Biochemist: The target is the bacterial tartrate dehydratase beta subunit/fumarate hydratase class I: MTEQRRLSLPLNRDELKTLAMGDACLLTGTMYMLRDAGHIRLLAELHEQGSLPYGLDGQAIFYAGPTPPSAGRPFGAVGPTTASRMDFAAPELYHAGIAATLGKGVRSDEVRQACIDTGSVYFVTTGGAAALLAKCVTSGEVVAYDDLGTEALRRIEVVDFPAFVGIDTAGACIYD

The starting nanobody, numbered sequentially along its chain, is: EVQLVESGGGLVQAGGSLRLSCVASGIDIEDDAMAWYRQPPGNERDWVATIIEDITVYADSVKGRFTVSRDNAKNTLYLQMNSLEPEDTATYYCWDYDHRIWGQGTLVTVSS

Predicted structure:
């Protein structure tokens, strides 16, 4: 099979097991955006209540946030950030039920092991984020941490969002 | 207006080398994920290689023999094909994942 693989969000764990490192995917459905400060908040809530809040169980987190609004627009460009910045949080979030994370760059061994342990994946996103998001993201809303501005937790709707399997559920990694 | 144009195909003897080019116009491919595909005569189009930023991933059948690269100054994607075999005979296409466009293809024929 040489074509891009179409996946519906939220992701099905049985479907994730069929993905291999390097597979090109098109994601359609609901996922969440969260960055650095938002992860600190999310971990604190996870520790306090023992489960993922805001309906995040089984969901995907895109390591991104909009740039500050420009004149006449409520929402700036959105692009992926370096995923390793979230490695302090990701293993715990995977074990708590996050099915996938999306970003760019290499991940720690702890993240790779979490993908194996939980049957989860890490997707690499393209570097042309502003143009990509103008075409693929159809809506978005802040669902938590509004005081964090661009680092707030956002739920977004995407259509045919391109992503590549960076770490598969067997732990095979595109960066090796 | 927007297009990918492959070139560099031709007839080559087994064991030989070719370098394919894919020149983009009307778009900038610098930050795009790009791929090479090939279609052998009478068969389906097969994935060959992908480049995402500086990461390259290859189909098992070409690993160690083919190298994908890009030259941002020339807005061009390359495929260096070494140690060619008759089974590498195909029309080779470039694909831009971000802009979702195909090139027109360039034919490679490897004779024994």
């Amino acid at each position: 099979m040489t074509e891009q693989r179409r996946l519906s969000l939220p992701l099905n764990r049985d479907e994730l097991k069929t993905l291999a490192m390097g597979d090109a995917c098109l994601l359609t459905g609901t996922m969440y955006m969260l960055r650095d400060a938002g992860h600190i908040r999310l971990l604190a809530e996870l520790h306090e209540q023992g489960s993922l809040p805001y309906g995040l169980d089984g969901q995907a987190i895109f390591y991104a946030g909009p740039t500050p609004p420009s004149a006449g627009r409520p929402f700036g460009a959105v692009g992926p950030t370096t995923a390793s910045r979230m490695d302090f949080a990701a293993p715990e979030l995977y074990h708590a039920g996050i099915a996938a994370t999306l970003g760019k760059g290499v991940r720690s061994d702890e993240v790779r092991q979490a993908c194996i342990d939980t049957g989860s994946v890490y997707f690499v996103t393209t570097g042309g984020a502003a143009a990509l998001l103008a075409k693929c993201v159809t809506s978005g809303e802040v669902v938590a941490y509004d005081d964090l501005g661009t680092e707030a937790l956002r739920r977004i709707e995407v259509v045919d969002f391109p992503a590549f399997v960076g770490i598969d559920t067997a732990g095979a990694c595109i960066y090796d | 207006e927007v297009q990918l144009v492959e070139s560099g195909g031709g007839l080559v003897q087994a064991g030989g080398s070719l370098r394919l080019s894919c020149v983009a116009s009307g778009i900038d491919i610098e930050d795009d994920a790009m791929a090479w595909y090939r279609q052998p005569p009478g068969n389906e189009r097969d994935w060959v290689a992908t480049i995402i930023e500086d990461i390259t991933v290859y189909a098992d059948s070409v690993k160690g023999r083919f190298t994908v690269s890009r030259d941002n100054a020339k807005n061009t994607l390359y495929l260096q094909m070494n140690s060619l075999e008759p089974e590498d005979t195909a029309t080779y296409y470039c694909w831009d994942y971000d802009h979702r466009i195909w090139g027109q293809g360039t034919l490679v024929t490897v004779s024994s």

Structural biologist: Every structure and outcome here is a computed prediction, not a laboratory measurement.

Biochemist: Round one is H99→K, in the binder's CDR3. What happens?

Structural biologist: H99 only grazes target K135. The mutant outperforms the start in silico and becomes the parent. Lysine grazes K135 too, so the local contacts don't explain the gain, though binder W47 now rests against target M1.

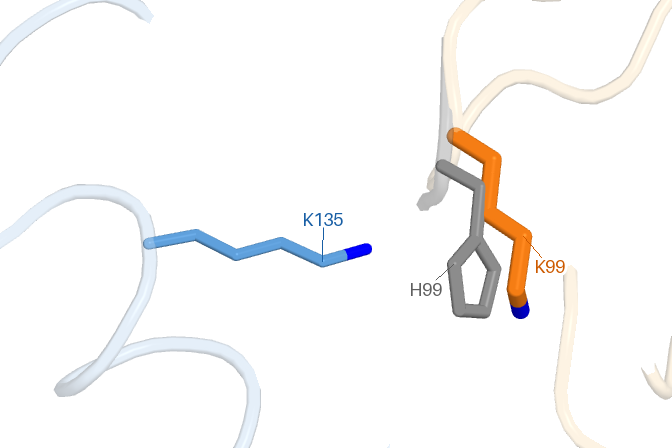
H99→K beside target K135, with the old side chain gray, the new one orange and target residues blue. The close-ups each come from a single predicted structure, whose polar contacts are dashed; the text counts only contacts that most of the models share.

Biochemist: How about I55→L/D98→F?

Structural biologist: I55, in CDR2, lies against target I174 and Y175, while D98, in CDR3, hydrogen-bonds to target T126 and, through its backbone, K135. The pair roughly ties with the parent and isn't kept. Leucine retains both neighbors. Phenylalanine meets target T126, A129, L132 and P162, but binder R100 loses a hydrogen bond to target D160, so gains and losses may cancel.

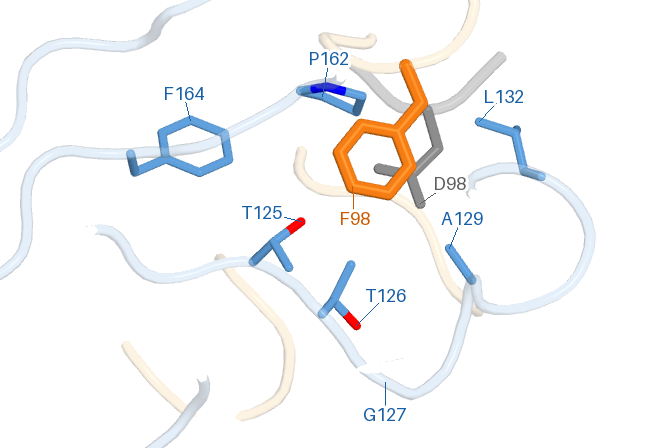
D98→F among target T126, A129, L132 and P162.

Biochemist: What does D31→T/K99→W do?

Structural biologist: D31, in CDR1, brushes target G127, as K99 does K135. This variant underperforms in silico and is dropped. Threonine hydrogen-bonds to the target backbone at G127 and G128, and the tryptophan's backbone bonds to K135. Those added bonds leave the decline unexplained.

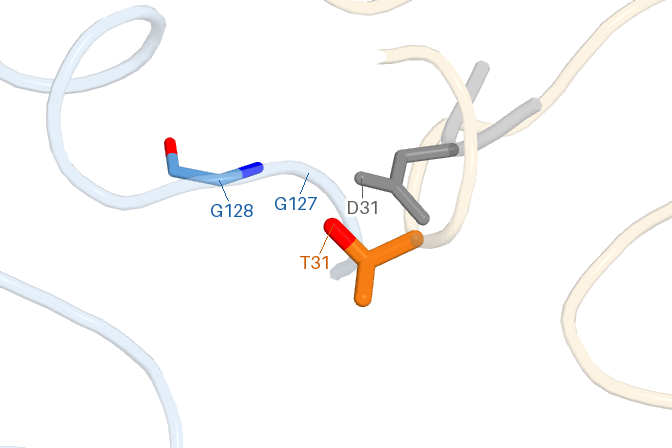
D31→T next to target G127 and G128.

Biochemist: Round four combines A33→F/I52→M/Y97→H, one in each CDR.

Structural biologist: All three original residues touch target F164, and Y97 also meets target Q4 and A24. The combination underperforms by a wide margin. It has no reliable predicted placement, so there are no new contacts to read. Enlarging the alanine while changing the other two may spoil the fit around F164.

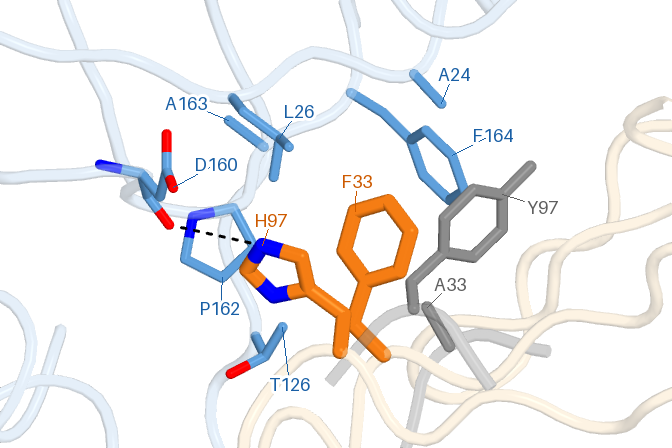
Y97→H and A33→F near target A24, T126, P162 and F164.

Biochemist: And I52→R/I55→H/V57→E, all in CDR2?

Structural biologist: I52 sits against target F164, I55 against I174 and Y175, and V57 against I174. The variant heavily underperforms, so the parent stands. No dependable complex emerges, plausibly because charged and polar groups are costly to bury against this hydrophobic patch.

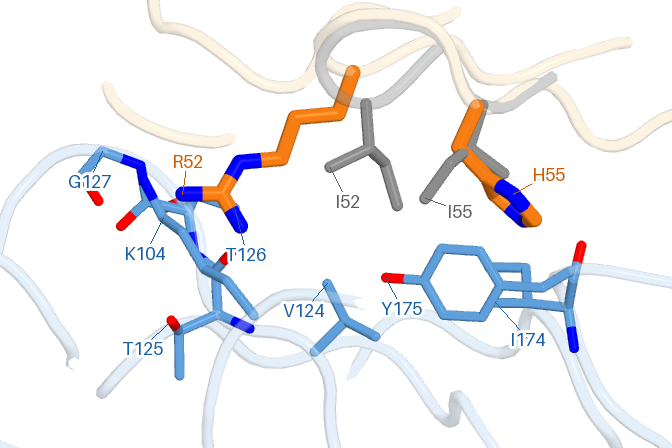
I52→R and I55→H, overlaid on the parent's pose, near target V124, T126, I174 and Y175.

Biochemist: What comes of T50→K/I52→M/D98→F?

Structural biologist: T50, in CDR2, hardly reaches target F164, I52 leans on it, and D98 has its bonds to target T126 and K135. This set strongly outperforms in silico and is the new parent. The binder shifts: K50 hydrogen-bonds to the backbone of target G22, M52 stays on F164, and F98 nestles against A129, L132 and P162. Binder E53 also gains contact with target T126, and binder W95 and Y97 with target E3. An aromatic ring should suit its nonpolar neighbors better than aspartate, but F98 was also in round two's tie, so the credit belongs to the combination.

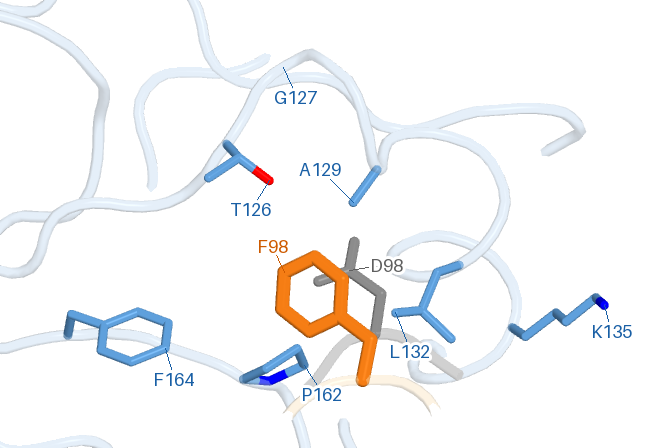
D98→F with target T126, A129, L132, K135 and P162.

Biochemist: Round seven changes one CDR3 residue, R100→W.

Structural biologist: R100 now forms a salt bridge with target D160, while lying near the like-charged R6. The mutant underperforms sharply and is discarded. Tryptophan contacts target L26, but the bridge is gone, and binder Y97 loses target E3. The charge pair seems to be worth more than the added nonpolar contact and any relief from repulsion.

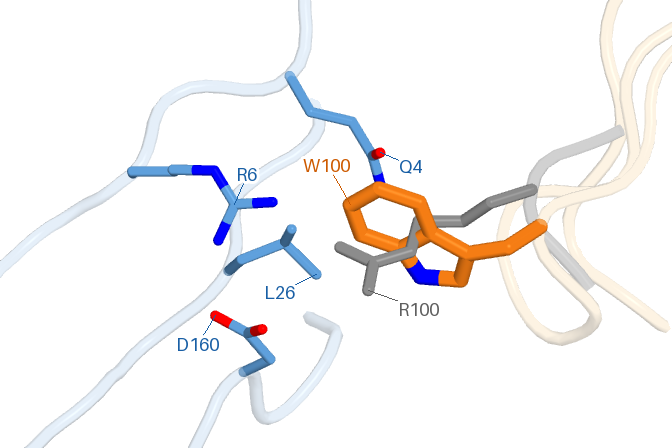
R100→W amid target Q4, R6, L26 and D160.

Biochemist: How does M52→Y/V57→D/R100→E fare?

Structural biologist: In the parent, these residues meet target F164, I174 and D160, respectively. The variant greatly underperforms, and its position on the target is uncertain. Glutamate could repel D160, aspartate is a poor partner for I174, and tyrosine may be too bulky, but their effects can't be separated.

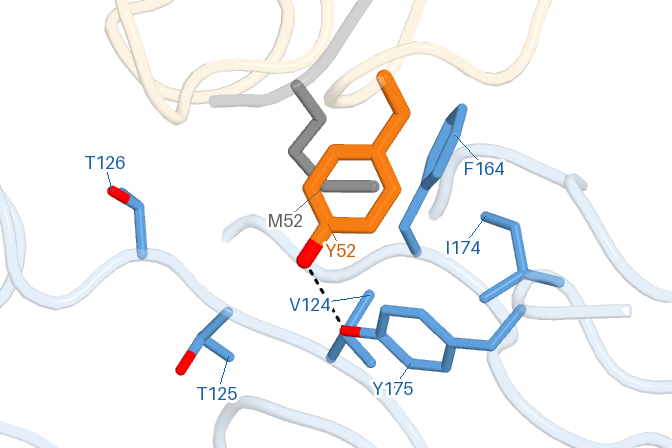
M52→Y near target V124, T125, T126 and F164.

Biochemist: What about M52→E/E53→D/F98→L?

Structural biologist: M52 touches target F164. Its CDR2 neighbor E53 lies on target T126 and hydrogen-bonds to the backbone of G127 and G128, while F98 covers target A129, L132 and P162. In silico, the trio underperforms severely, with no trustworthy arrangement to inspect. A charge beside F164 and shorter reach at the other two positions could all contribute.

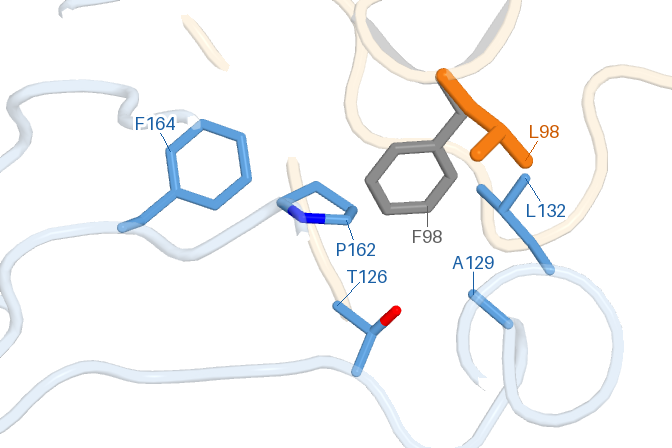
F98→L, superimposed on the parent's pose, with target A129, L132 and P162.

Biochemist: Round ten is Y97→L/F98→W/R100→K, within CDR3.

Structural biologist: Y97 contacts target E3, Q4, A24 and F164, F98 occupies its nonpolar patch, and R100 pairs with target D160. The result underperforms the parent by a long way. Leucine keeps Q4 and F164 but loses E3 and A24. Tryptophan gives up target A129 while reaching L26 and F164. Lysine stays near target R6 without bridging to D160, which suggests that positive charge alone doesn't replace arginine's reach and shape.

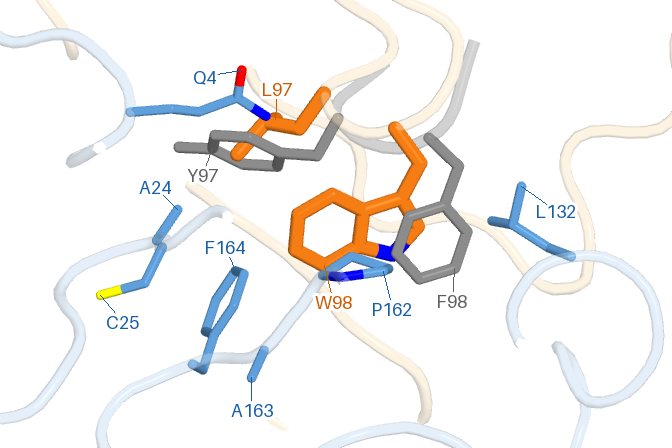
F98→W and Y97→L among target Q4, A24, L132, P162 and F164.

Biochemist: And V57→L/Y97→G/F98→Y?

Structural biologist: V57 rests on target I174, Y97 spans E3, Q4, A24 and F164, and F98 meets A129, L132 and P162. The design underperforms drastically and can't be placed with confidence, so round six's parent remains. Glycine removes a ring and loosens the loop, a plausible cause, though the other mutations may add to it.

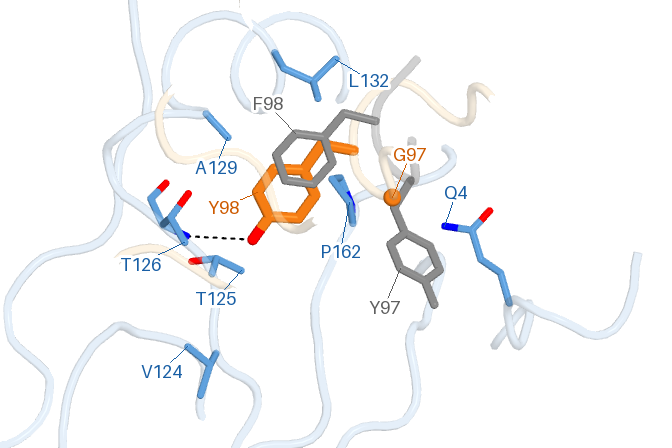
F98→Y and Y97→G with target Q4, A129, L132 and P162.

Biochemist: What follows from D32→T/W95→Y?

Structural biologist: D32, in CDR1, has no consistent target contact, and W95, in CDR3, lies against target E3. The pair outperforms in silico and takes over as parent. Tyrosine keeps E3 and adds a hydrogen bond to target Q4, while threonine still has no lasting partner. Elsewhere, binder D31 gains a backbone bond with target A129, M52 reaches target T125, and E53 bonds to target T126, although Y97 lets go of E3. The bond to Q4 may help, but an indirect effect of T32 is also possible.

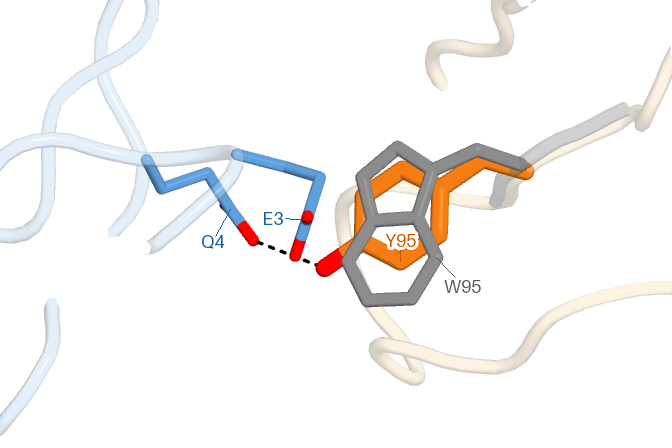
W95→Y beside target E3 and Q4.

Biochemist: Then Y95→H, alone?

Structural biologist: Y95 has that contact with target E3 and the bond to Q4. Histidine underperforms, so tyrosine stays. The smaller ring still touches E3 but makes no bond to Q4, and binder D31 loses its bond with target A129. Tyrosine's length and hydroxyl probably matter here.

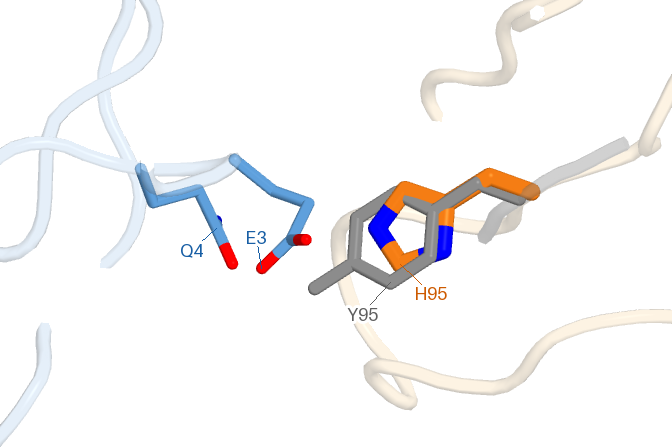
Y95→H alongside target E3 and Q4.

Biochemist: Round fourteen pairs Y95→L/F98→V.

Structural biologist: Y95 engages target E3 and Q4, and in this parent F98 touches T126, A129, L132, L133 and P162. The variant underperforms steeply and is set aside. Leucine makes no sustained contact, and valine retains only L132 and P162. Hydrophobicity apparently isn't enough without the reach of the rings.

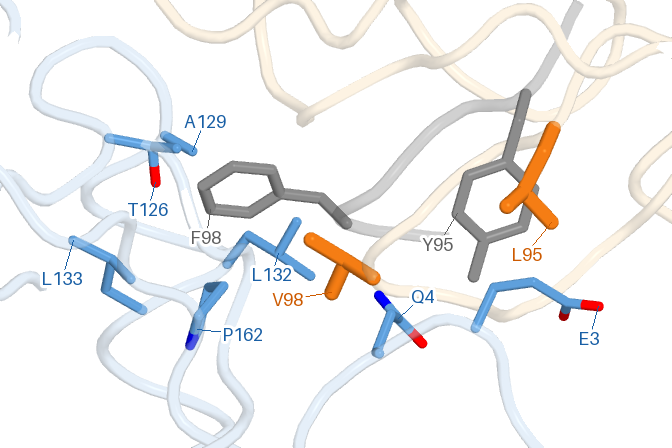
F98→V and Y95→L with target E3, Q4, L132 and P162.

Biochemist: How does M52→K/Y95→W compare?

Structural biologist: M52 now fits against target V124, T125, T126 and F164, and Y95 meets E3 and Q4. This one greatly underperforms in silico, yielding no credible docked structure. Since earlier parents accommodated W95, the likelier culprit is lysine's charge in a largely nonpolar site.

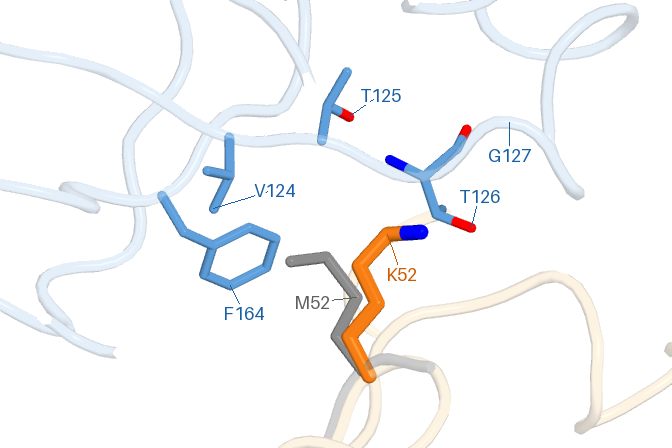
M52→K, laid over the parent's pose, among target V124, T125, T126 and F164.

Biochemist: And A33→M/K50→Y/F98→L?

Structural biologist: A33 touches target F164, K50 bonds to the backbone of G22, and F98 covers the patch around L132. The set underperforms by a large margin and isn't carried forward. Methionine adds target T126 and P162, and tyrosine keeps the G22 bond while adding F164 and I174. Leucine, however, holds only L132 and P162, and binder R100 loses contact with target Q4. Losing the phenylalanine may outweigh the additions, or the larger residues may crowd F164.

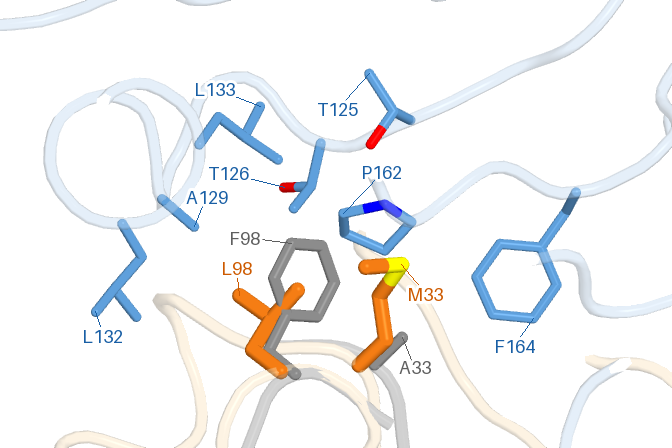
F98→L and A33→M near target T126, L132, P162 and F164.

Biochemist: Which design is best overall?

Structural biologist: The parent from round twelve, carrying D32→T/T50→K/I52→M/W95→Y/D98→F/H99→K. It far outperforms the start in silico, and its interface is predicted with confidence. Its sequence is: EVQLVESGGGLVQAGGSLRLSCVASGIDIEDTAMAWYRQPPGNERDWVAKIMEDITVYADSVKGRFTVSRDNAKNTLYLQMNSLEPEDTATYYCYDYFKRIWGQGTLVTVSS

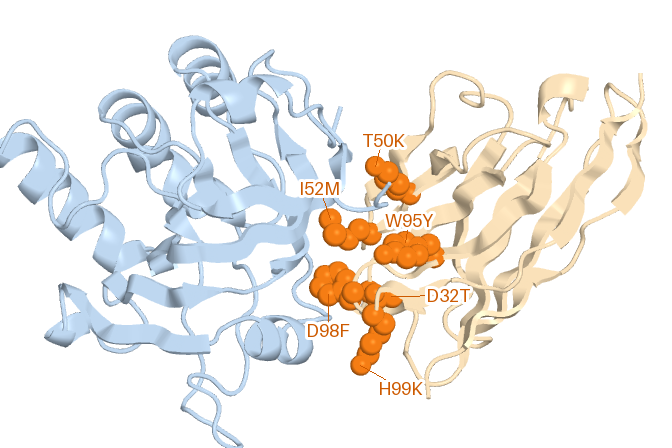
The final complex, with the target pale blue, the binder pale orange and side chains that differ from the start as orange spheres.

Biochemist: So what does this target want from a binder?

Structural biologist: The predictions favor a hydrophobic center around target F164, formed by a small residue at binder position 33, methionine at 52 and tyrosine at 97. Beside it, binder F98 covers target A129, L132, L133 and P162, paying off in company with K50 and M52. Aliphatic side chains at binder positions 55 and 57 cover the target's I174 and Y175 patch.

Around that center, they favor well-placed polar contacts: binder K50 to the backbone of target G22, E53 to target T126, Y95 to target Q4, and R100 to target D160. Single mutations support Y95 and R100 most directly, while the other preferences are inferred from contacts and combined changes.

The predictions argue against charges at binder positions 52 and 57, smaller side chains at 95, 97 and 98, bulk at 33, and giving up R100. Extra contacts alone don't guarantee a better computed outcome.